Designing a minibinder against an Apocrita ferroxidase

The binder covered a face of β-strands and the adjoining loops on a ferroxidase from Apocrita (the sequence used may be one domain of the protein). All structures and binding outcomes described here came from computation, and none was measured.

Target sequence: MNLASNSVSADYRGVAEYRYKIHELTAATARAGTDSADLGASFYYRNIRLINFDKVSTETLESLSEKFDEIIEETTHLQEADVSYGDGVLTIKFGHDYGTYVINRQIPNQQIWLSSPTSGPKRYDFINGSWIYKHDGRALHELLNEEISNIVKSSVSFDECSYSIKAK

Starting binder sequence: SLENMSVEEILAEIKEQVSGMKTYSKEKRKEILEVLKNWIEKNEKFSEEDKEYLEKEVEELKK

In silico complex, binder last:
């Protein structure tokens, strides 16, 4: 038995049905007027983003957790560093000299939020397959490449993590 | 970007993060707030008066 066909059917049908309804409403609303099309598309777009958000945000945090574990394990001057992940919150403690990063899901906003000891608070939206900070257009994984490389004192890359702007 | 935000805008962002953590434990909220307090403390772009103000507001949010 193909696990993909069995395991996807309920969730996939829900997402596919919402996408179809958005196309239907957008076409019908365009015939009725521009204001109604904007409202209808916005409603269905938010619902589809909520379903997708749970999947993509979970996969993002899981792959980041794995990468941070790998980085810390391979970095000799970070012996006391620790990675903790659970309930949508990823915490990376680098110790007194480098601080603590917290990366968490914010479900009501459909965002990933970053608390960085280096660059402060940032909120990331899922746009075209990656997590983008709207104020500067930079991706979460690009910021992490820069800031974590400085802490590790060598070049590290999050580009292979799930939903990095450069992921395949 | 945060570099161009006023002190009041930065505080509003911090309060928004804390509000979004209502369903998380008080310990996790305090952890995030401590990260942000340390960021304020180390940030040379803030005046000492702005640091004192922001840090006082962060400590109130921990309660």
């Amino acid at each position: 038995m193909n696990l993909a066909s069995n395991s996807v059917s309920a969730d996939y049908r829900g997402v596919a049905e919402y996408r179809y309804k958005i196309h239907e409403l957008t076409a019908a609303t365009a015939r009725a007027g521009t204001d109604s099309a904007d409202l209808g598309a916005s409603f269905y777009y938010r619902n589809i983003r909520l379903i997708n958000f749970d999947k993509v945000s979970t996969e993002t945090l899981e792959s980041l957790s794995e990468k941070f574990d790998e980085i810390i394990e391979e970095t000799t001057h970070l012996q006391e560093a620790d990675v903790s992940y659970g309930d949508g919150v990823l915490t990376i403690k680098f110790g007194h000299d480098y601080g603590t990063y917290v990366i968490n899901r914010q479900i009501p906003n459909q965002q990933i939020w970053l608390s960085s000891p280096t660059s402060g608070p940032k909120r990331y939206d899922f746009i075209n397959g990656s997590w983008i900070y709207k104020h500067d257009g930079r991706a979460l994984h690009e910021l992490l490449n820069e800031e974590i490389s400085n802490i590790v004192k060598s070049s590290v890359s999050f580009d292979e993590c799930s939903y990095s702007i450069k992921a395949k | 970007s945060l570099e161009n935000m006023s002190v009041e805008e930065i505080l509003a962002e911090i309060k928004e993060q804390v509000s979004g953590m209502k369903t998380y434990s008080k310990e996790k909220r305090k952890e995030i707030l401590e990260v942000l307090k340390n960021w304020i403390e180390k940030n040379e772009k803030f005046s000492e008066e702005d640091k004192e103000y922001l840090e006082k507001e962060v400590e109130e949010l921990k309660k």

The first helix of the 63-residue binder lay by target W113 and R123. Its second helix ran from target V89 and K93 across V102 to the loop spanning S116 to G120. In each round, a script made substitutions in the reference, meaning the best design so far. Residues numbered above 63 always belong to the target.

Round 1. K42Q replaced a lysine in the binder's second helix that had no lasting contact with the target. Compared with the reference, predicted binding was equivalent, and the substitution was not kept. Glutamine found no partner either, so the charge here seemed to matter little.

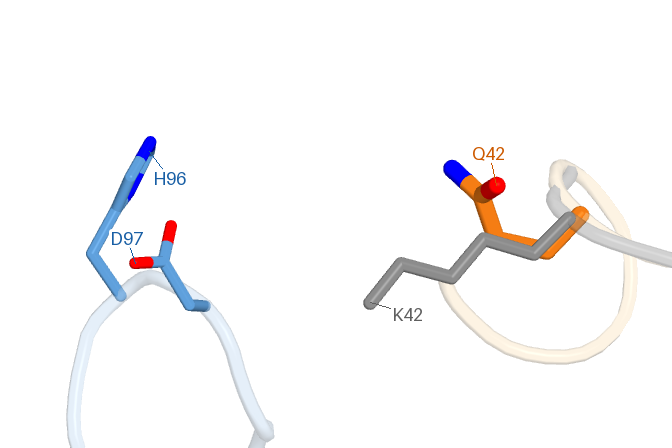
K42Q near target H96 and D97, with the old side chain in gray, the new one in orange and target residues in blue. Dashes in these pictures mark polar contacts in a single prediction; some don't hold up in repeat predictions, and the text doesn't count them.

Round 2. G20I added a side chain in the first helix, where glycine only grazed target Q106. The prediction suggested no real effect on affinity, and the reference stood. Isoleucine rested against target Q106 and P108, and binder E16 formed a salt bridge with target R123. There was apparently room for bulk, but little reward for it.

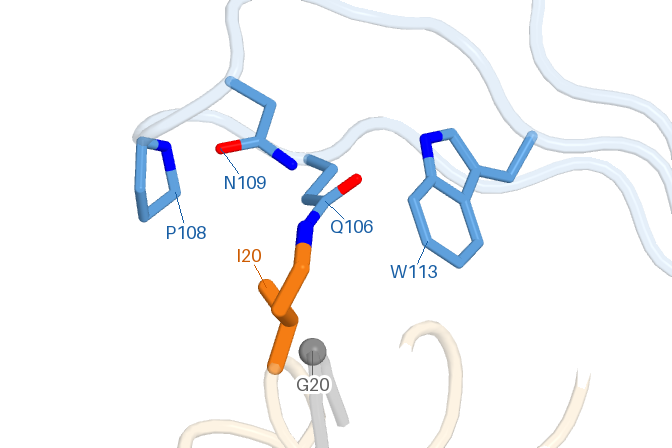
G20I with target Q106, P108, N109 and W113.

Round 3. L36P replaced a second-helix leucine that lay against target S115, G120 and P121. Under this substitution, predicted affinity fell sharply, and it was discarded. Proline kept none of those contacts. It probably both emptied a nonpolar site and disturbed the helix, since it cannot donate a backbone hydrogen bond.

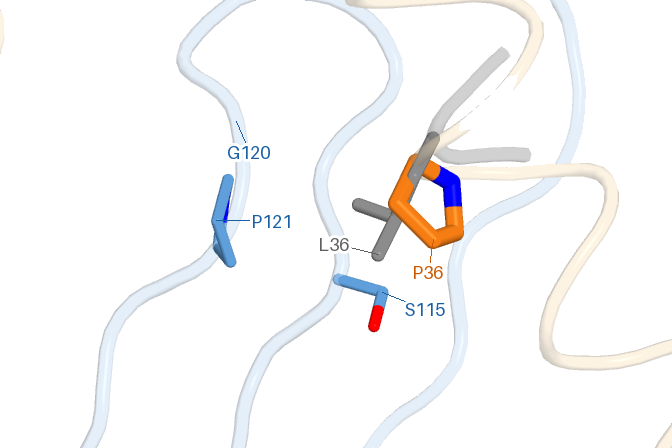
L36P with target S115, G120 and P121.

Round 4. Q17D and Y24L came together. Q17, in the first helix, touched target W113 and hydrogen-bonded to S115 and the L114 backbone. Y24, in the loop between the helices, touched target V89 and N104 and hydrogen-bonded to the R105 backbone. The pair was predicted to bind far worse than the reference and was dropped. The binder could not be placed reliably. Aspartate's shorter reach and the loss of tyrosine's hydroxyl were both plausible causes, but could not be separated.

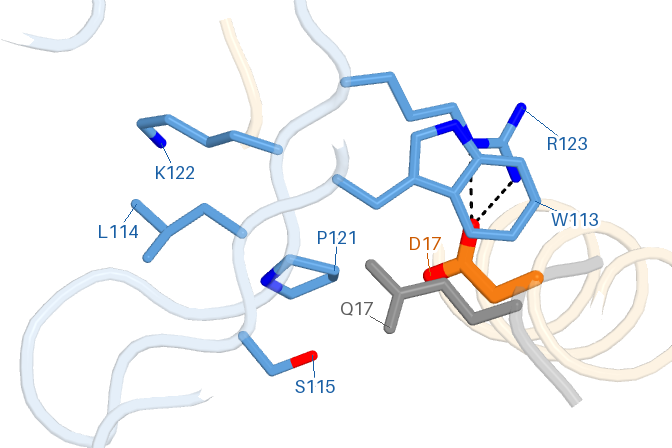
Q17D with target W113, L114, S115 and R123.

Round 5. E16S shortened a first-helix glutamate that leaned on target W113. It registered as probably neutral for affinity and was not kept. Serine hydrogen-bonded to target R123 instead, perhaps trading one modest interaction for another.

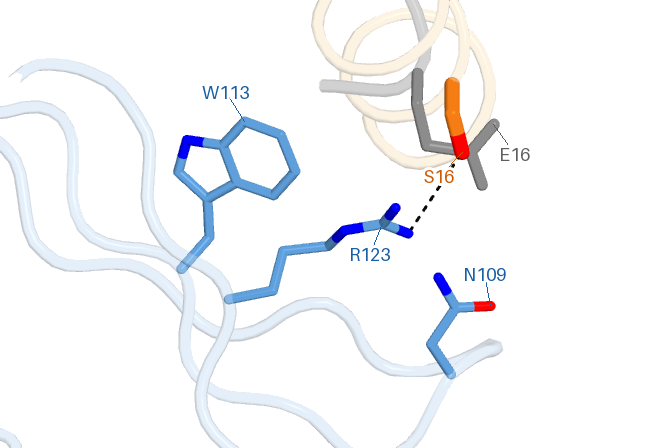
E16S with target N109, W113 and R123.

Round 6. Y24R replaced the loop tyrosine that met target V89, N104 and the R105 backbone. Modelled affinity held steady, so tyrosine stayed. Arginine still touched V89 and reached target D87, forming a salt bridge and a backbone hydrogen bond. Binder Q17 gained contact with target P121 but lost its bond to S115. The new interactions may simply have offset the lost ones.

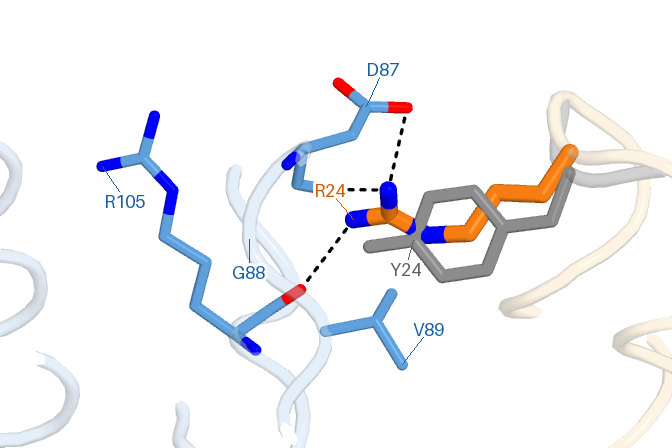
Y24R with target D87, V89 and R105, the old binder overlaid on the new pose.

Round 7. L2I altered a leucine in the binder's N-terminal loop that lay on target G120 and P121. Against the reference, the computed result was about the same, and leucine remained. Isoleucine retained only P121, suggesting that the G120 contact contributed little from this position.

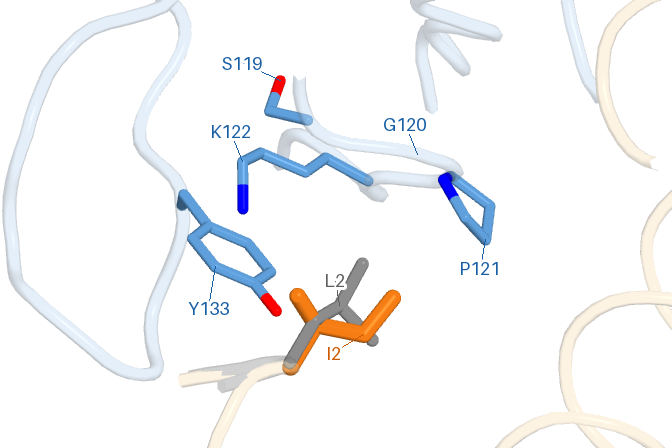
L2I with target G120, P121 and K122.

Round 8. M5F replaced a methionine in the same loop that had no stable target contact. The prediction pointed to a gain in affinity, and this design became the reference. Phenylalanine settled against target H135. A flat, rigid ring probably suited the histidine better than a flexible chain had, extending the interface.

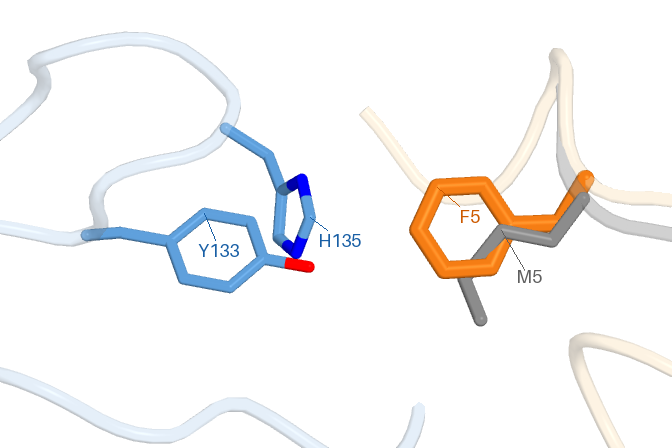
M5F with target Y133 and H135.

Round 9. W39Q replaced the second-helix tryptophan that covered target P117, S119, G120 and P121. Expected affinity dropped steeply, and the substitution was rejected. Glutamine touched P117 and hydrogen-bonded to the backbone of target T100 and S115, but the binder shifted. Despite some new contacts elsewhere, binder F5 left target H135, K28 lost its hydrogen bond to T91, and E31 lost its salt bridge to K93. The broad indole had likely anchored the pose in a way these polar bonds could not.

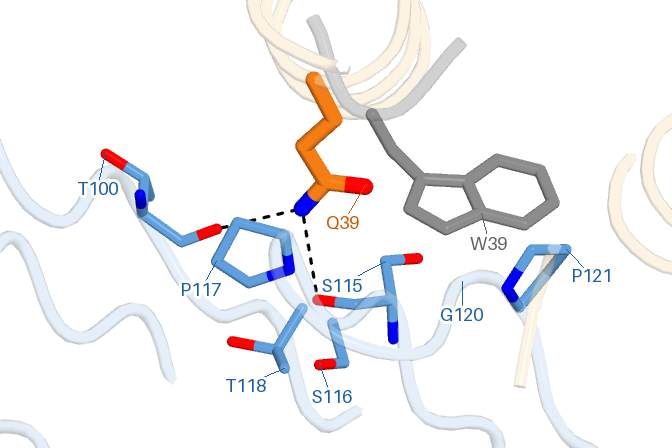
W39Q with target T100, S115, P117, G120 and P121.

Round 10. E13Y and K42M were made together. E13, in the first helix, formed a salt bridge with target R123, while K42 had no regular partner. The computed comparison with the reference came out worse, and neither was kept. Tyrosine lay against target W113, S115 and P121, hydrogen-bonding to S115 and the L114 backbone, and methionine reached target H96 and G99. The pose moved, separating binder F5 from H135 and Q17 from its S115 bond. Losing the salt bridge was a plausible cause, though neither substitution was tested alone.

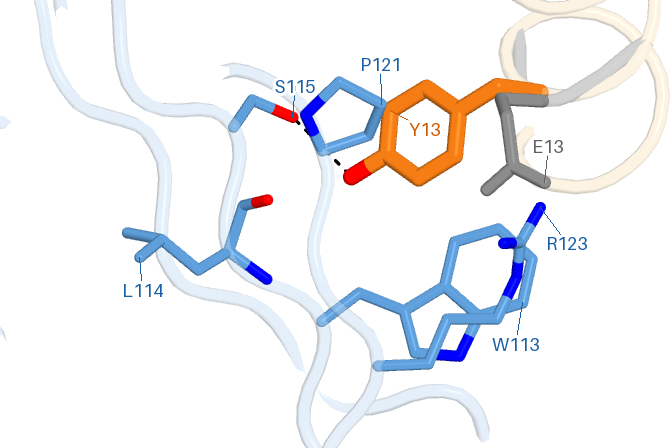
E13Y with target W113, S115, P121 and R123, the old binder overlaid on the new pose.

Round 11. S1Y enlarged the binder's first residue, which just brushed target H135. It was flagged as a predicted loss of affinity and was discarded. Tyrosine only skimmed target S119 and K122, while binder Y24 gained contact with N104. These small changes did not explain the loss.

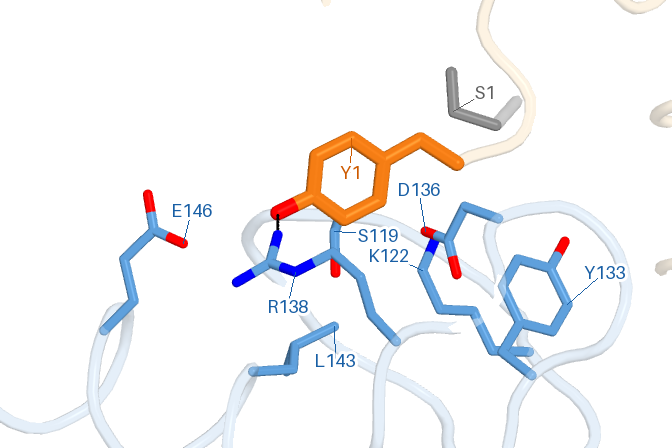
S1Y with target S119, K122 and Y133.

Round 12. K42A trimmed the second-helix lysine that had no steady partner. Predicted affinity was essentially unchanged, and the reference stood. Alanine also stayed clear of the target, although binder Q17 picked up P121. As in round 1, the lysine appeared dispensable.

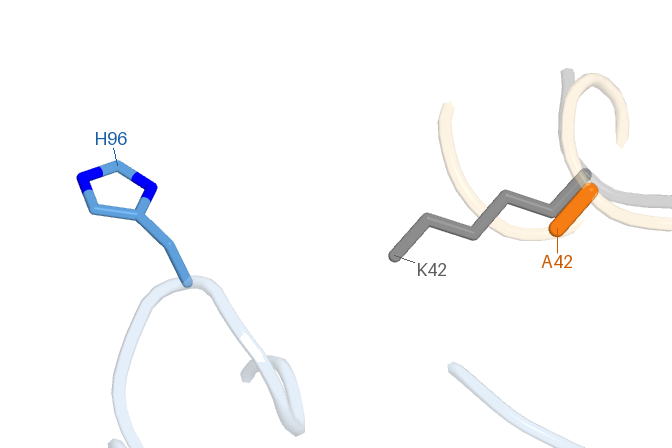
K42A near target H96.

Round 13. Q17R replaced the glutamine that met target W113, S115 and the L114 backbone. It was modelled as equivalent to the reference and was not adopted. Arginine preserved those interactions and added target P121 and a hydrogen bond to the K122 backbone. It also brought a positive charge close to target R123, which may have cancelled the benefit.

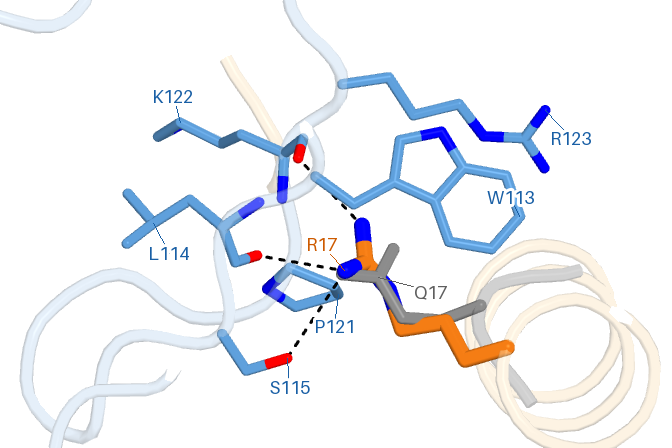
Q17R with target W113, L114, S115, K122 and R123.

Round 14. L36F replaced the leucine lying against target S115, G120 and P121. The calculation indicated stronger binding, and this became the reference, with F5 retained. Phenylalanine touched the same residues, while binder Q17, I32 and V35 gained contact with target P121, S115 and S116, respectively. The larger ring probably filled the site more fully while preserving the helix, unlike proline.

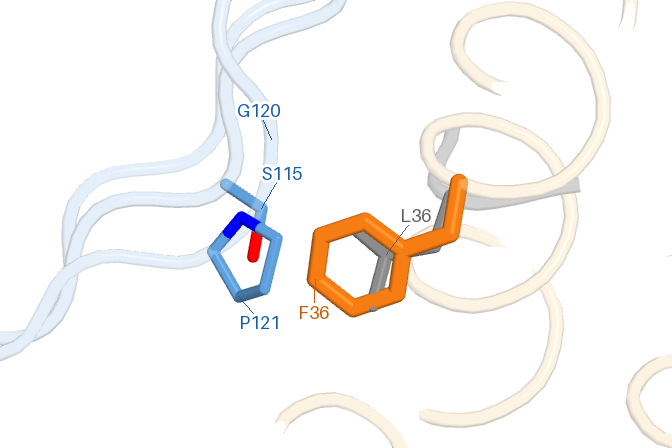
L36F with target S115, G120 and P121.

Round 15. E13W replaced the glutamate held to target R123 by a salt bridge and a backbone hydrogen bond. Predicted affinity went far down, and glutamate stayed. Tryptophan spread over target W113, S115, P121 and R123, but the binder moved. Other contacts formed, while binder L2 left P121, F5 left H135, and Q17 lost its bond to the L114 backbone. As in round 10, a ring here accompanied a shifted pose, suggesting that the compact charge pair helped set the binder's position.

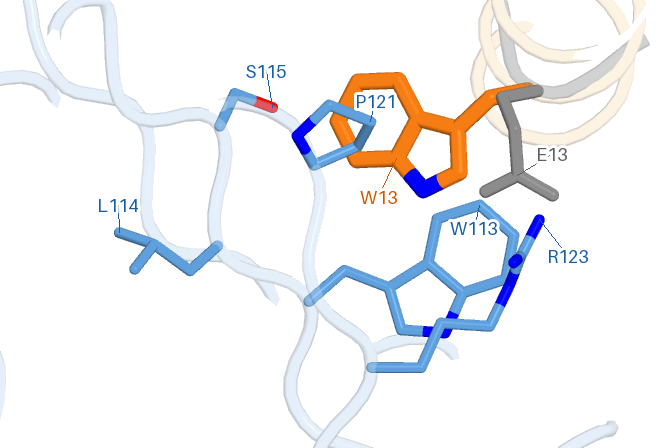
E13W with target W113, S115, P121 and R123, the old binder overlaid on the new pose.

Round 16. E16F and V35I came together. E16 by then lay against target R123 and formed a salt bridge with it, while V35, in the second helix, touched target T100, S115, S116 and P117. The pair was predicted to bind better than the reference, and both were carried forward. Phenylalanine lay against W113 and R123, and isoleucine added target V102 to valine's contacts. Binder Y24 gained a hydrogen bond to N104, while Q17 gave up its bonds to L114 and S115. Fuller nonpolar packing was the likely reason, but neither substitution could be credited alone.

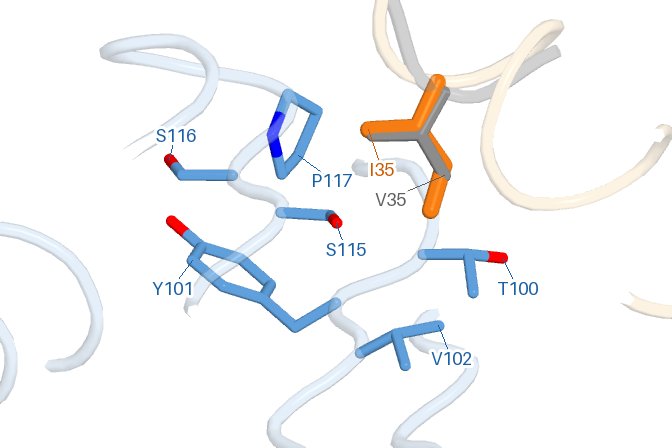
V35I with target T100, V102, S115, S116 and P117.

Round 17. Q17W and I32Q were combined. Q17 now touched target W113 and R123, and I32, in the second helix, rested on V102. The prediction signalled a large loss of affinity, and both were dropped. Tryptophan extended over target W113, L114 and P121 to R123, and hydrogen-bonded to S115. Glutamine kept V102 and bonded to N104 and S115. Binder Y24 lost a hydrogen bond to Q106, and I35 left S116. Crowding at 17 or burial of a polar group at 32 could each have been responsible.

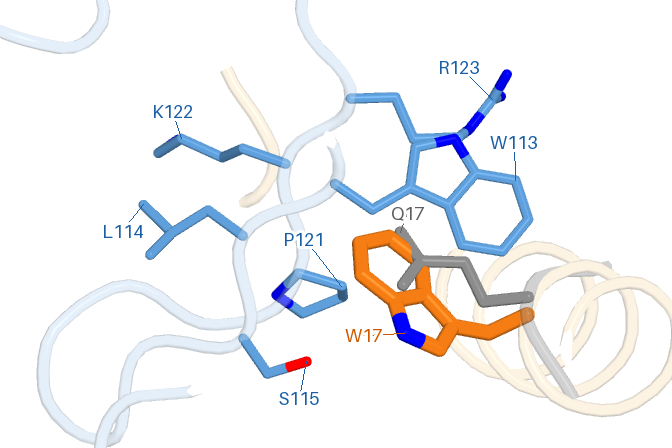
Q17W with target W113, L114, S115, P121 and R123.

Round 18. E31H replaced the second-helix glutamate that formed a salt bridge with target K93. Under it, computed affinity went down, and the reference stood. Histidine touched target T100 instead, while binder Y24 and K28 lost their packing against N104 and V89. A mostly neutral ring probably could not replace the attraction to lysine.

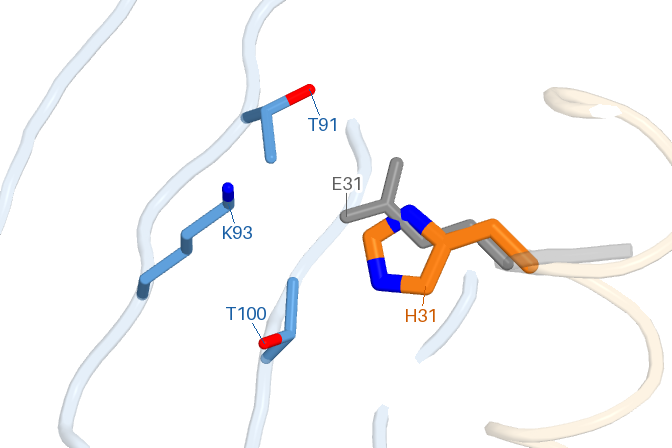
E31H with target T91, K93 and T100.

The best design was that of round 16, carrying M5F, E16F, V35I and L36F. It was predicted to bind far better than the starting binder, with a confidently modelled interface.

Final binder sequence: SLENFSVEEILAEIKFQVSGMKTYSKEKRKEILEIFKNWIEKNEKFSEEDKEYLEKEVEELKK

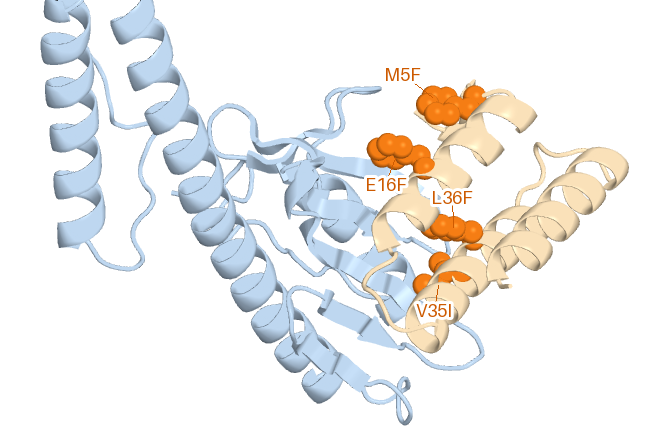
The final complex, with the target in pale blue, the binder in pale orange and side chains that differ from the start as orange spheres.

For this target, the predictions favored large nonpolar side chains against the stretch from S115 to P121, above all binder W39 and F36, with I35 and I32 alongside reaching target V102. They also favored an aromatic ring at binder position 5 against target H135. F16 against target W113 and R123 belonged to the best design, though its benefit was seen only together with I35. Acidic residues were preferred at binder positions 13 and 31, opposite target R123 and K93. Positions 17 and 24 accepted long side chains able to hydrogen-bond, including arginine, and positions 2, 20 and 42 tolerated the single substitutions tried without a gain.

The predictions argued against proline at 36, glutamine at 39, tyrosine at 1, and rings in place of the glutamates at 13 and 31, as well as the pairs Q17D with Y24L and Q17W with I32Q. Extra contacts alone were a poor guide: the favored designs added nonpolar packing while keeping the pose and the salt bridges from binder E13 and E31.